Editing an antibody against a lipocalin-like protein

The starting design is an antibody Fv that sits against a lipocalin-like domain-containing protein from Hymenobacteraceae, touching both its strands and its loops. All structures and binding outcomes here are computer predictions, not measurements.

Target: MKNLSLLCLFAVALMAAKCGSGPNFPKEVYGKTWLYSYEEDSADVRTYRPNTFDFPASRGRTGFMIKEDGTFINYAIAPTDGLEEQPGKWTAQSKNVITVELEGAPGKLHTIEVLSGTPTVLKIKRKSSEDQ

Starting design: VH: EVKLLESGGGLVQPGGSLKLSCAASGFIFSIFYMNWVRQAPGKGLEWIGEILSDDWTINYTPSLKDKFIISRDNAKNTLYLQMIKVRSEDTALYYCVREGHGPQPGLSWGQGTLVTVSA VL: QAVVTQESALTTSPGETVTLTCRSSTGAVTTSNYVNWVQEKPDHLFTGLIGGTSDRAPGVPARFSGSLIGDKAALTITGAQTEDEAIYFCALWYGSYAVFGGGTKLTVL

The predicted pose of the binder on its target:
Amino acid sequence: MKNLSLLCLFAVALMAAKCGSGPNFPKEVYGKTWLYSYEEDSADVRTYRPNTFDFPASRGRTGFMIKEDGTFINYAIAPTDGLEEQPGKWTAQSKNVITVELEGAPGKLHTIEVLSGTPTVLKIKRKSSEDQ
Amino acid sequence: EVKLLESGGGLVQPGGSLKLSCAASGFIFSIFYMNWVRQAPGKGLEWIGEILSDDWTINYTPSLKDKFIISRDNAKNTLYLQMIKVRSEDTALYYCVREGHGPQPGLSWGQGTLVTVSA
Amino acid sequence: QAVVTQESALTTSPGETVTLTCRSSTGAVTTSNYVNWVQEKPDHLFTGLIGGTSDRAPGVPARFSGSLIGDKAALTITGAQTEDEAIYFCALWYGSYAVFGGGTKLTVL
């Protein structure tokens, strides 16, 4: 079955990304809405907090969610109410690095390096050289 | 001290394209939201758009969508504005503007670069 | 798109207190509009004065203050100086985009 074979390959690819060469993120990194807490940044290390964090007043915060199934959601400031979800996918590049491609920007790749993750704080580095 | 230096302005014919640059120094460029603003002769200020510190979130004034492409290179501390199929109404001074951040409120402005669209 | 309206011109005298206002076509201005005030002096010299409604930028004289008064944003100059003669713009954020007001020409006589 052509469609079943495609689904099996998709599932195997996702499992392979987790098993052998997938990232070794703490489980707390996955499935949360992480919002940019730029007030807590130092040098090139960026700090994210869950959307439940008591943020200082700000114009708006971007963020993301990393799902275990390879789904990536980018959060942008919507022109209307709330946050705009921008779906995409991630693939492992190394133990602590993922490459992200958004559906709305095919061919534009971004790299996220996770330095640490706890239930309440996520520290990352951004590497934009992948789009050069 | 915060310094923003625009360049790349000049004379361009209608229908042409032009890429402006803004060299930034005196602050950690990569954590600030960066903006382009223009002022046509004898007119007020028009916000063109912004690019956020995440490098991939870009917002434009809705009526100016598709006329401009904003990008940034955080490794070079540089903000860019690509102008597409320019028209005479695009004649203006173009300003690089750093958006305020926490303990550094207020907009920080460059000196502007002049774009003249003339046949 | 929202329209942001300012007085076109105001006149004051040295030492007087003057208040410039900034109104939104969408309703009352709030802290969620993250109001910025900008001064333009001759040869297109732009200086940010106020961000986040009331937060004075570094180096801006204390006579400049930002606030919300009624449904409007306000820039108050307490004890205007002759060098305060300039054009003043407000900018309001509406989520992912900003709109500048038309500017107020302040004359100090």

H: and L: mark the antibody's heavy and light chains, target residues have no prefix, and numbering is sequential along each chain. The target's loop residue R59 is surrounded by H:E50, H:E99, L:Y34, L:W93 and L:G95, while CDR-H2 lays H:W56 against the strands. Each variant builds on the running best, and its edits are kept only if it improves on that design.

We begin with H:Y33G/H:E50D/H:H101M/L:G95A. H:Y33 grazes the R59 loop, H:E50 salt-bridges R59, H:H101 rests on Y38, and the L:G95 backbone hydrogen-bonds to R59. If these edits go ahead, the starting design is predicted to remain much the better binder. No reliable pose emerges, perhaps because so much changes around R59.

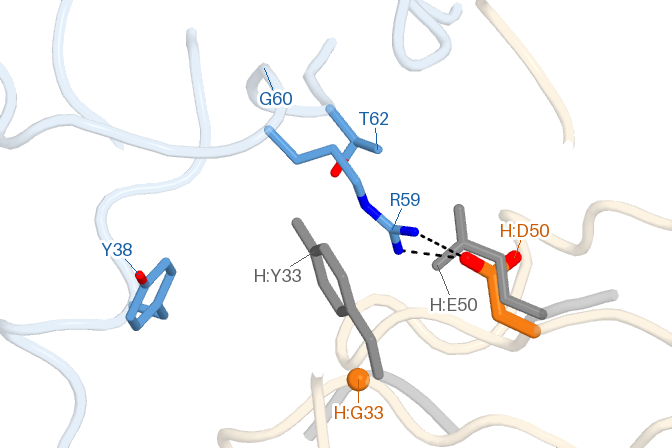
H:Y33G/H:E50D near Y38, R59, G60 and T62, with old side chains gray, new ones orange and target residues blue. In every panel, a dashed line is a polar contact in that particular model; the description keeps to bonds found in a majority of the models.

H:D54S changes a CDR-H2 aspartate whose backbone hydrogen-bonds to R126. In silico, it should lower affinity sharply. The variant cannot be placed with confidence. Serine could make the same backbone bond, so the aspartate's charge or influence on loop shape may matter.

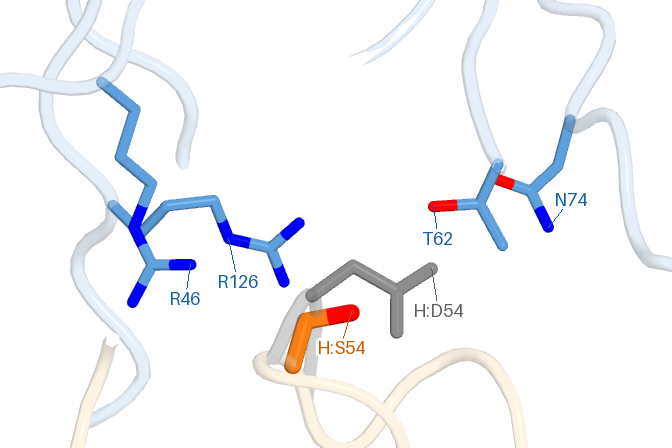
H:D54S on the earlier pose, with R46, T62, N74 and R126.

H:W56K replaces a tryptophan that lies against F72, N74, V100, H110 and R126 and hydrogen-bonds to N74. The predicted outcome is a greatly destabilized complex. No clear pose remains, probably because a thin, charged lysine cannot cover this partly hydrophobic patch.

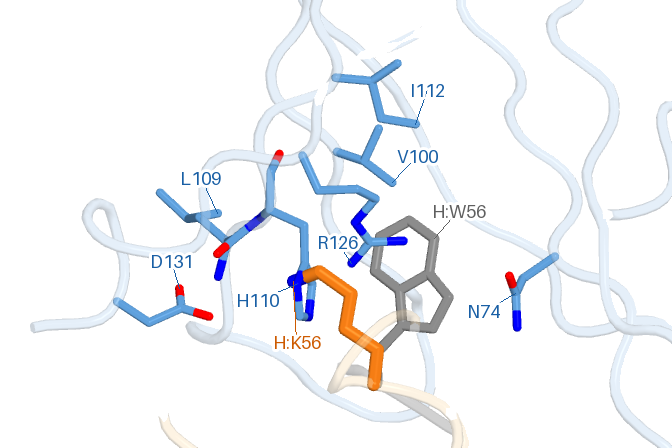
H:W56K on the earlier pose, with N74, V100, H110 and R126.

L:W93D removes a CDR-L3 ring that presses against R59. If we introduce it, we expect far looser binding. The binding position becomes uncertain, suggesting that opposite charge cannot replace an aromatic face beside this arginine.

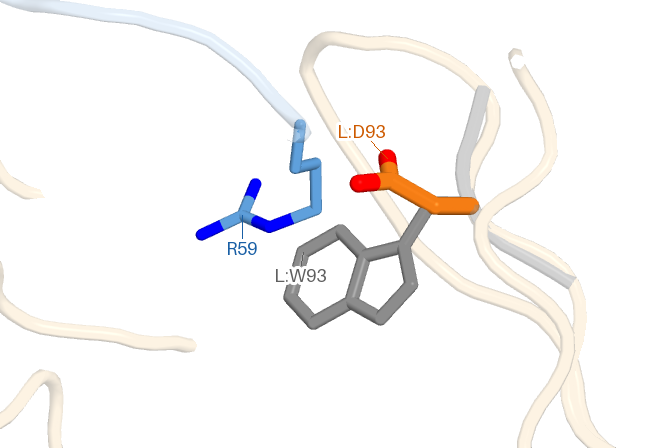
L:W93D on the earlier pose, beside R59.

In H:Y33R/H:L52T/H:D55Y/H:T57S, only H:L52 starts with a firm contact, on T62. H:Y33 skims the R59 loop, H:D55 brushes H110, R126 and S128, and H:T57 brushes T62, N74 and A76. Here's what the edits do in the model: they lower affinity. No convincing pose forms. An arginine near R59 could be repelled, though no edit is isolated.

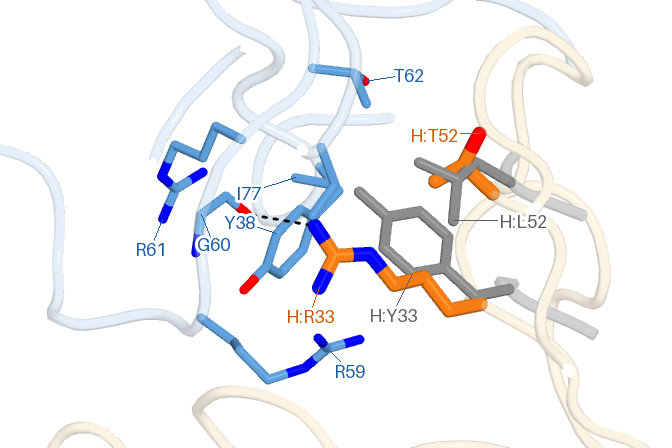
H:Y33R/H:L52T near Y38, R59, T62 and I77.

L:Y34E swaps a CDR-L1 tyrosine that leans on S58 and R59 and hydrogen-bonds to their backbones. By the computation, it appears to boost binding greatly. Glutamate keeps the packing and the R59 backbone bond and adds a hydrogen bond to Y38. The pose shifts, bringing H:I28 onto A43, H:D55 onto S128 and H:S53 into a new hydrogen bond with R46, so the gain may come from reseating the antibody. This becomes the running best.

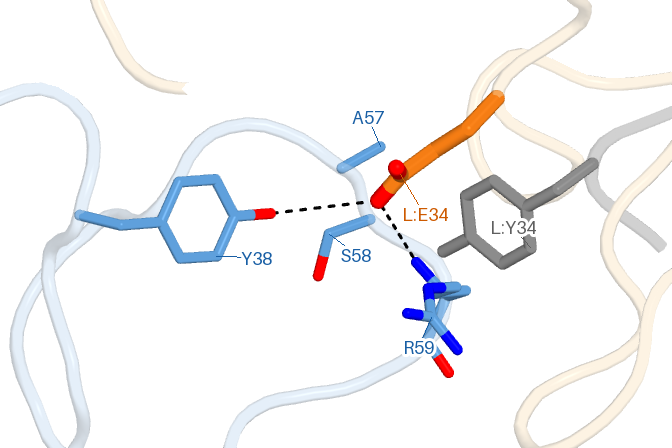
L:Y34E with Y38, A57, S58 and R59.

L:S96K lengthens a CDR-L3 serine in light contact with R59, I77 and P79. If it goes ahead, the running best is predicted to stay far ahead. Lysine lies along I77 and P79 and salt-bridges E84, but L:S32 loses a backbone bond to R59. The new contacts may disturb the hold on that loop.

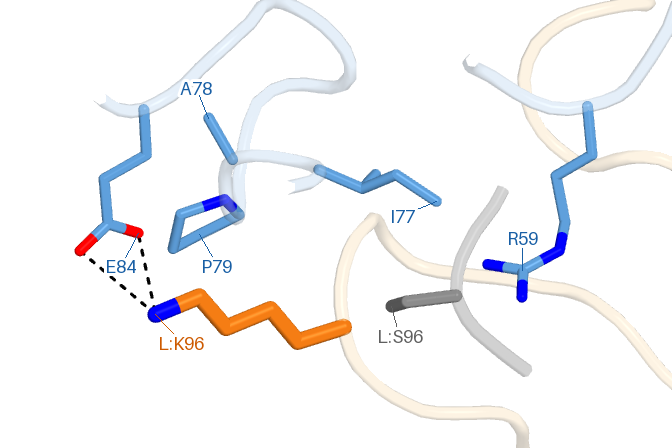
L:S96K with R59, I77, P79 and E84.

Next comes H:Y33I/H:D55Y/H:G102K/L:E34Y. H:Y33 grazes Y36, Y38, R59 and T62, H:D55 rests on H110 and S128 near the like-charged D131, H:G102 brushes E39, and L:E34 holds Y38, S58 and R59. In silico, the set should lower affinity steeply. Without a dependable pose, the cause stays open.

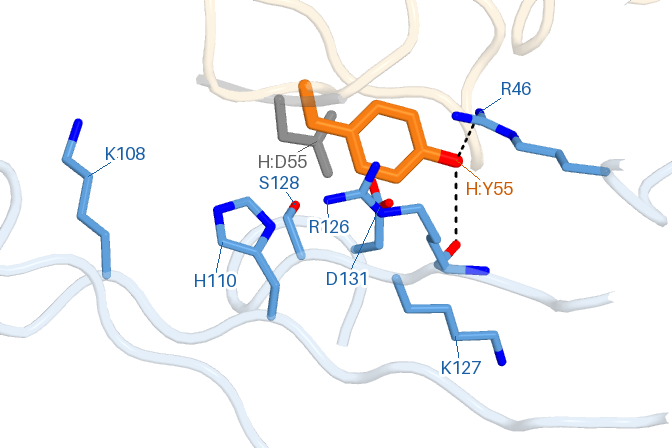
H:D55Y near R46, H110, R126, S128 and D131.

H:H101R changes a CDR-H3 histidine that sits on Y38 and hydrogen-bonds to D41. The computed outcome is an essentially unchanged complex. Arginine keeps the packing, bonds to the Y38 backbone and salt-bridges D41. The cost of stripping water from those charges may cancel the benefit.

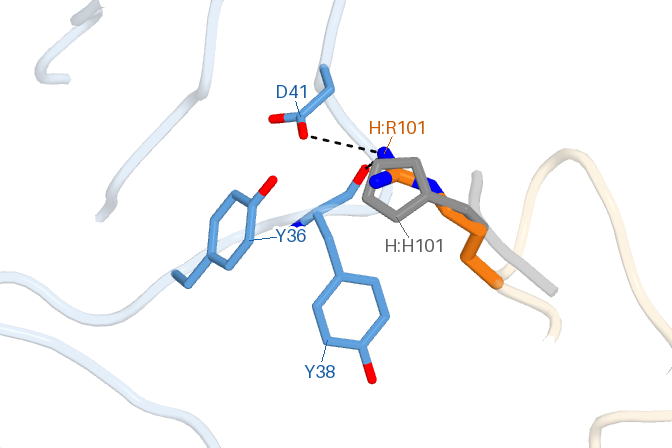
H:H101R with Y36, Y38 and D41.

H:I31S/H:Y33F/L:E34Y/L:S96K changes three loosely engaged residues, H:I31 near Y36, H:Y33 near T62 and L:S96 near P79, plus the glutamate bonded to Y38 and R59. If we introduce them, we expect tighter binding. H:S31 settles on Y36, H:F33 packs against R59, T62 and I77, L:Y34 reaches D81, and L:K96 salt-bridges E84. The lysine fared badly alone and the tyrosine reverses an earlier gain, so their value seems to depend on their neighbours. All four edits are carried forward.

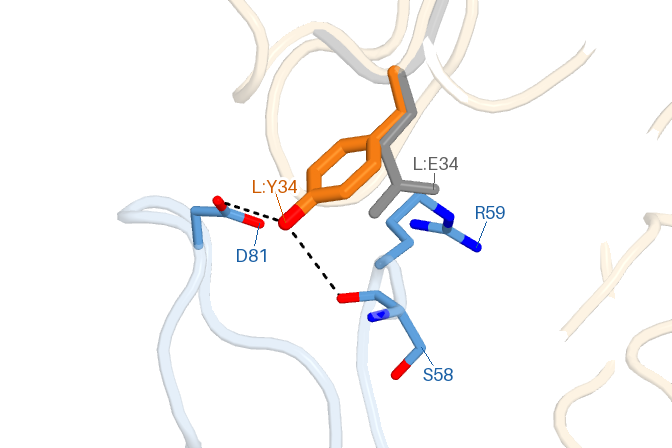
L:E34Y with S58, R59 and D81.

H:H101R returns in this background, where histidine simply rests on Y38. Here's what it does: it keeps predicted affinity about the same. Arginine also rests on Y38, which may be all this position needs. H:F33 loses R59 and H:D55 loses a salt bridge to R46, at little apparent cost.

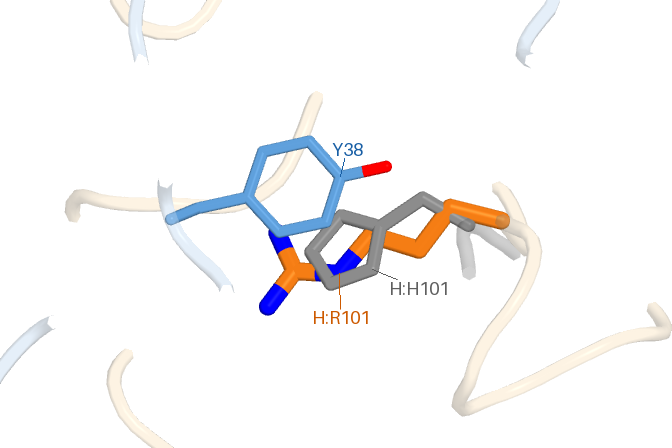
H:H101R beside Y38.

H:F33H/H:L52A/H:S53E/L:G95D alters two hydrophobic residues covering T62 and I77, a serine touching Y36, R46 and T62, and the glycine bonded to R59. By the model's reckoning, it appears to compromise binding. H:H33 hydrogen-bonds to R59 and H:E53 keeps the serine's contacts, but the hydrophobic packing and the L:G95 backbone bond fade. Those losses plausibly outweigh the polar gains.

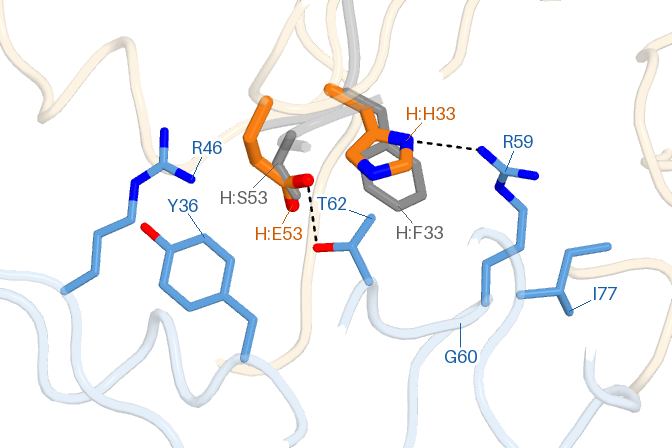
H:F33H/H:S53E with Y36, R46, R59, T62 and I77.

H:S53G/H:D55E/H:H101T/L:Y34R changes that same serine, the aspartate paired with R46, the histidine on Y38 and the tyrosine spanning S58, R59 and D81. If it goes ahead, the running best is predicted to bind far better than the variant. No trustworthy pose results. Positive charge beside R59 and a more flexible CDR-H2 are possible causes.

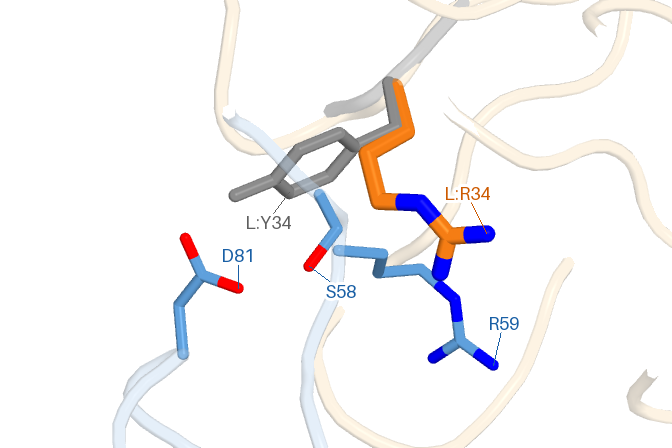
L:Y34R on the earlier pose, with S58, R59 and D81.

Consider H:F33D/H:D54L/H:D55H/L:S32A. H:F33 covers R59, T62 and I77, H:D54 bonds to N74 and R126, H:D55 pairs with R46, and L:S32 grazes D81. In silico, these edits should lower affinity severely. The pose is unresolved, perhaps because charge replaces a packing ring while CDR-H2 loses its acids.

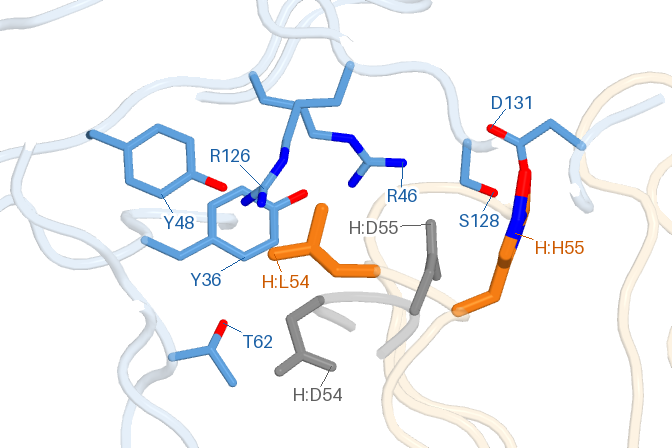
H:D54L/H:D55H near R46, T62, R126 and D131.

H:S53D replaces the serine that touches Y36 and hydrogen-bonds to T62 and, through its backbone, R46. The predicted outcome is a more stable complex. Aspartate keeps those contacts, the H:S30 backbone bonds to R46, and H:D55 switches its salt bridge from R46 to K108, though H:L52 lets go of I77. The benefit may lie in this rearrangement, or in placing negative charge near R46. The edit joins the running best.

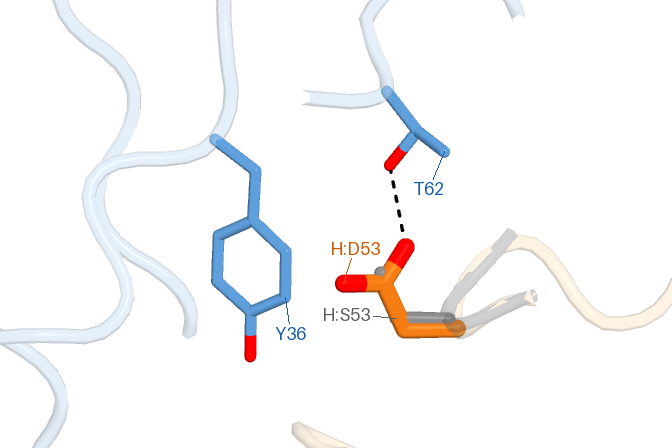
H:S53D with Y36 and T62.

H:E50W/H:W56F/H:E99F/L:Y34Q replaces both glutamates paired with R59, the tryptophan on the strands and the tyrosine on S58 and R59. If we introduce it, we expect much looser binding. H:W50 and H:F99 find no lasting contact, and H:F56 keeps V100, L102 and H110 but loses F72, N74 and K108. A hydrogen bond from L:Q34 to R59 probably cannot repay the lost salt bridges and packing.

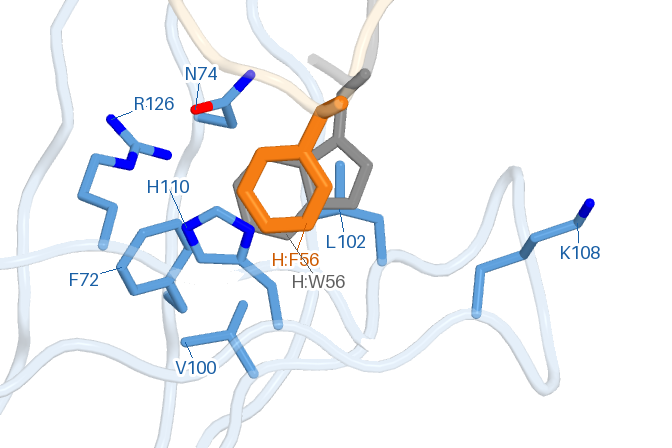
H:W56F with F72, N74, V100, L102, K108 and H110.

H:H101R is tried again, with histidine still against Y38. Here's what it does: it leaves modelled affinity roughly level. Arginine holds Y38 and adds a hydrogen bond to the G60 backbone, which seems to contribute little. Histidine stays.

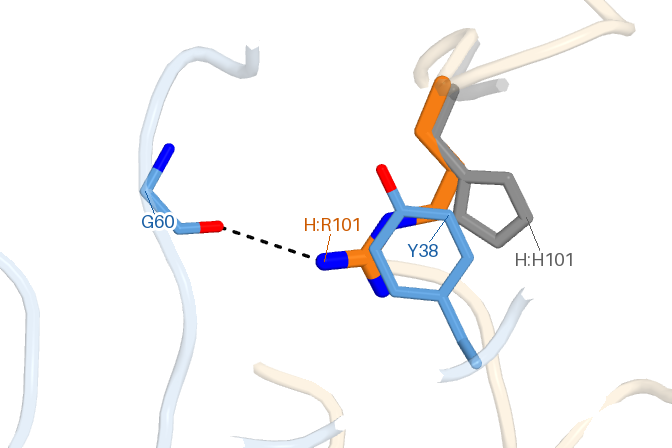
H:H101R with Y38 and G60.

The overall best carries H:I31S/H:Y33F/H:S53D/L:S96K, with L:Y34 restored. It has a confidently modelled interface and is predicted to bind far better than the start.

Final design: VH: EVKLLESGGGLVQPGGSLKLSCAASGFIFSSFFMNWVRQAPGKGLEWIGEILDDDWTINYTPSLKDKFIISRDNAKNTLYLQMIKVRSEDTALYYCVREGHGPQPGLSWGQGTLVTVSA VL: QAVVTQESALTTSPGETVTLTCRSSTGAVTTSNYVNWVQEKPDHLFTGLIGGTSDRAPGVPARFSGSLIGDKAALTITGAQTEDEAIYFCALWYGKYAVFGGGTKLTVL

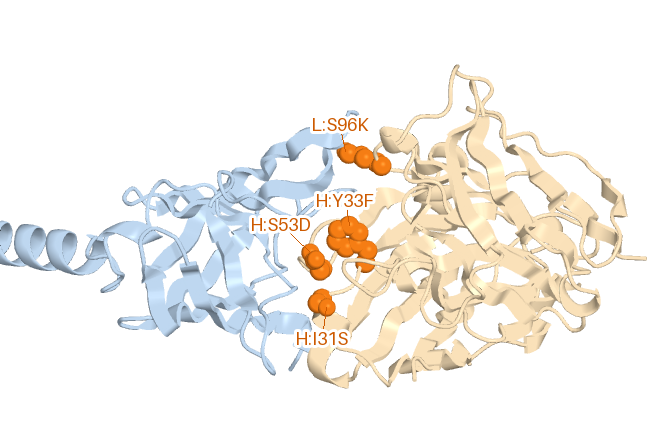
The final complex, with the target pale blue, the binder pale orange and side chains that differ from the start as orange spheres.

The predictions favor a binder that grips two places. Around R59, they favor acids at H:E50 and H:E99, aromatic rings at H:F33 and L:W93, and glycine at L:G95, though only L:W93 was tested alone. L:Y34 can be tyrosine or glutamate, depending on context. On the strands, they favor the broad ring of H:W56 over F72, V100, L102 and H110, supported by aspartates at H:D53 and H:D54 and probably by hydrophobic H:L52. L:K96 can reach E84, but fares well only alongside other edits, while histidine and arginine serve about equally at H:H101. The predictions argue against trading either contacting tryptophan for a charge, removing the aspartate at H:D54, or changing R59's salt-bridge partners, and they do not reliably reward an extra polar contact.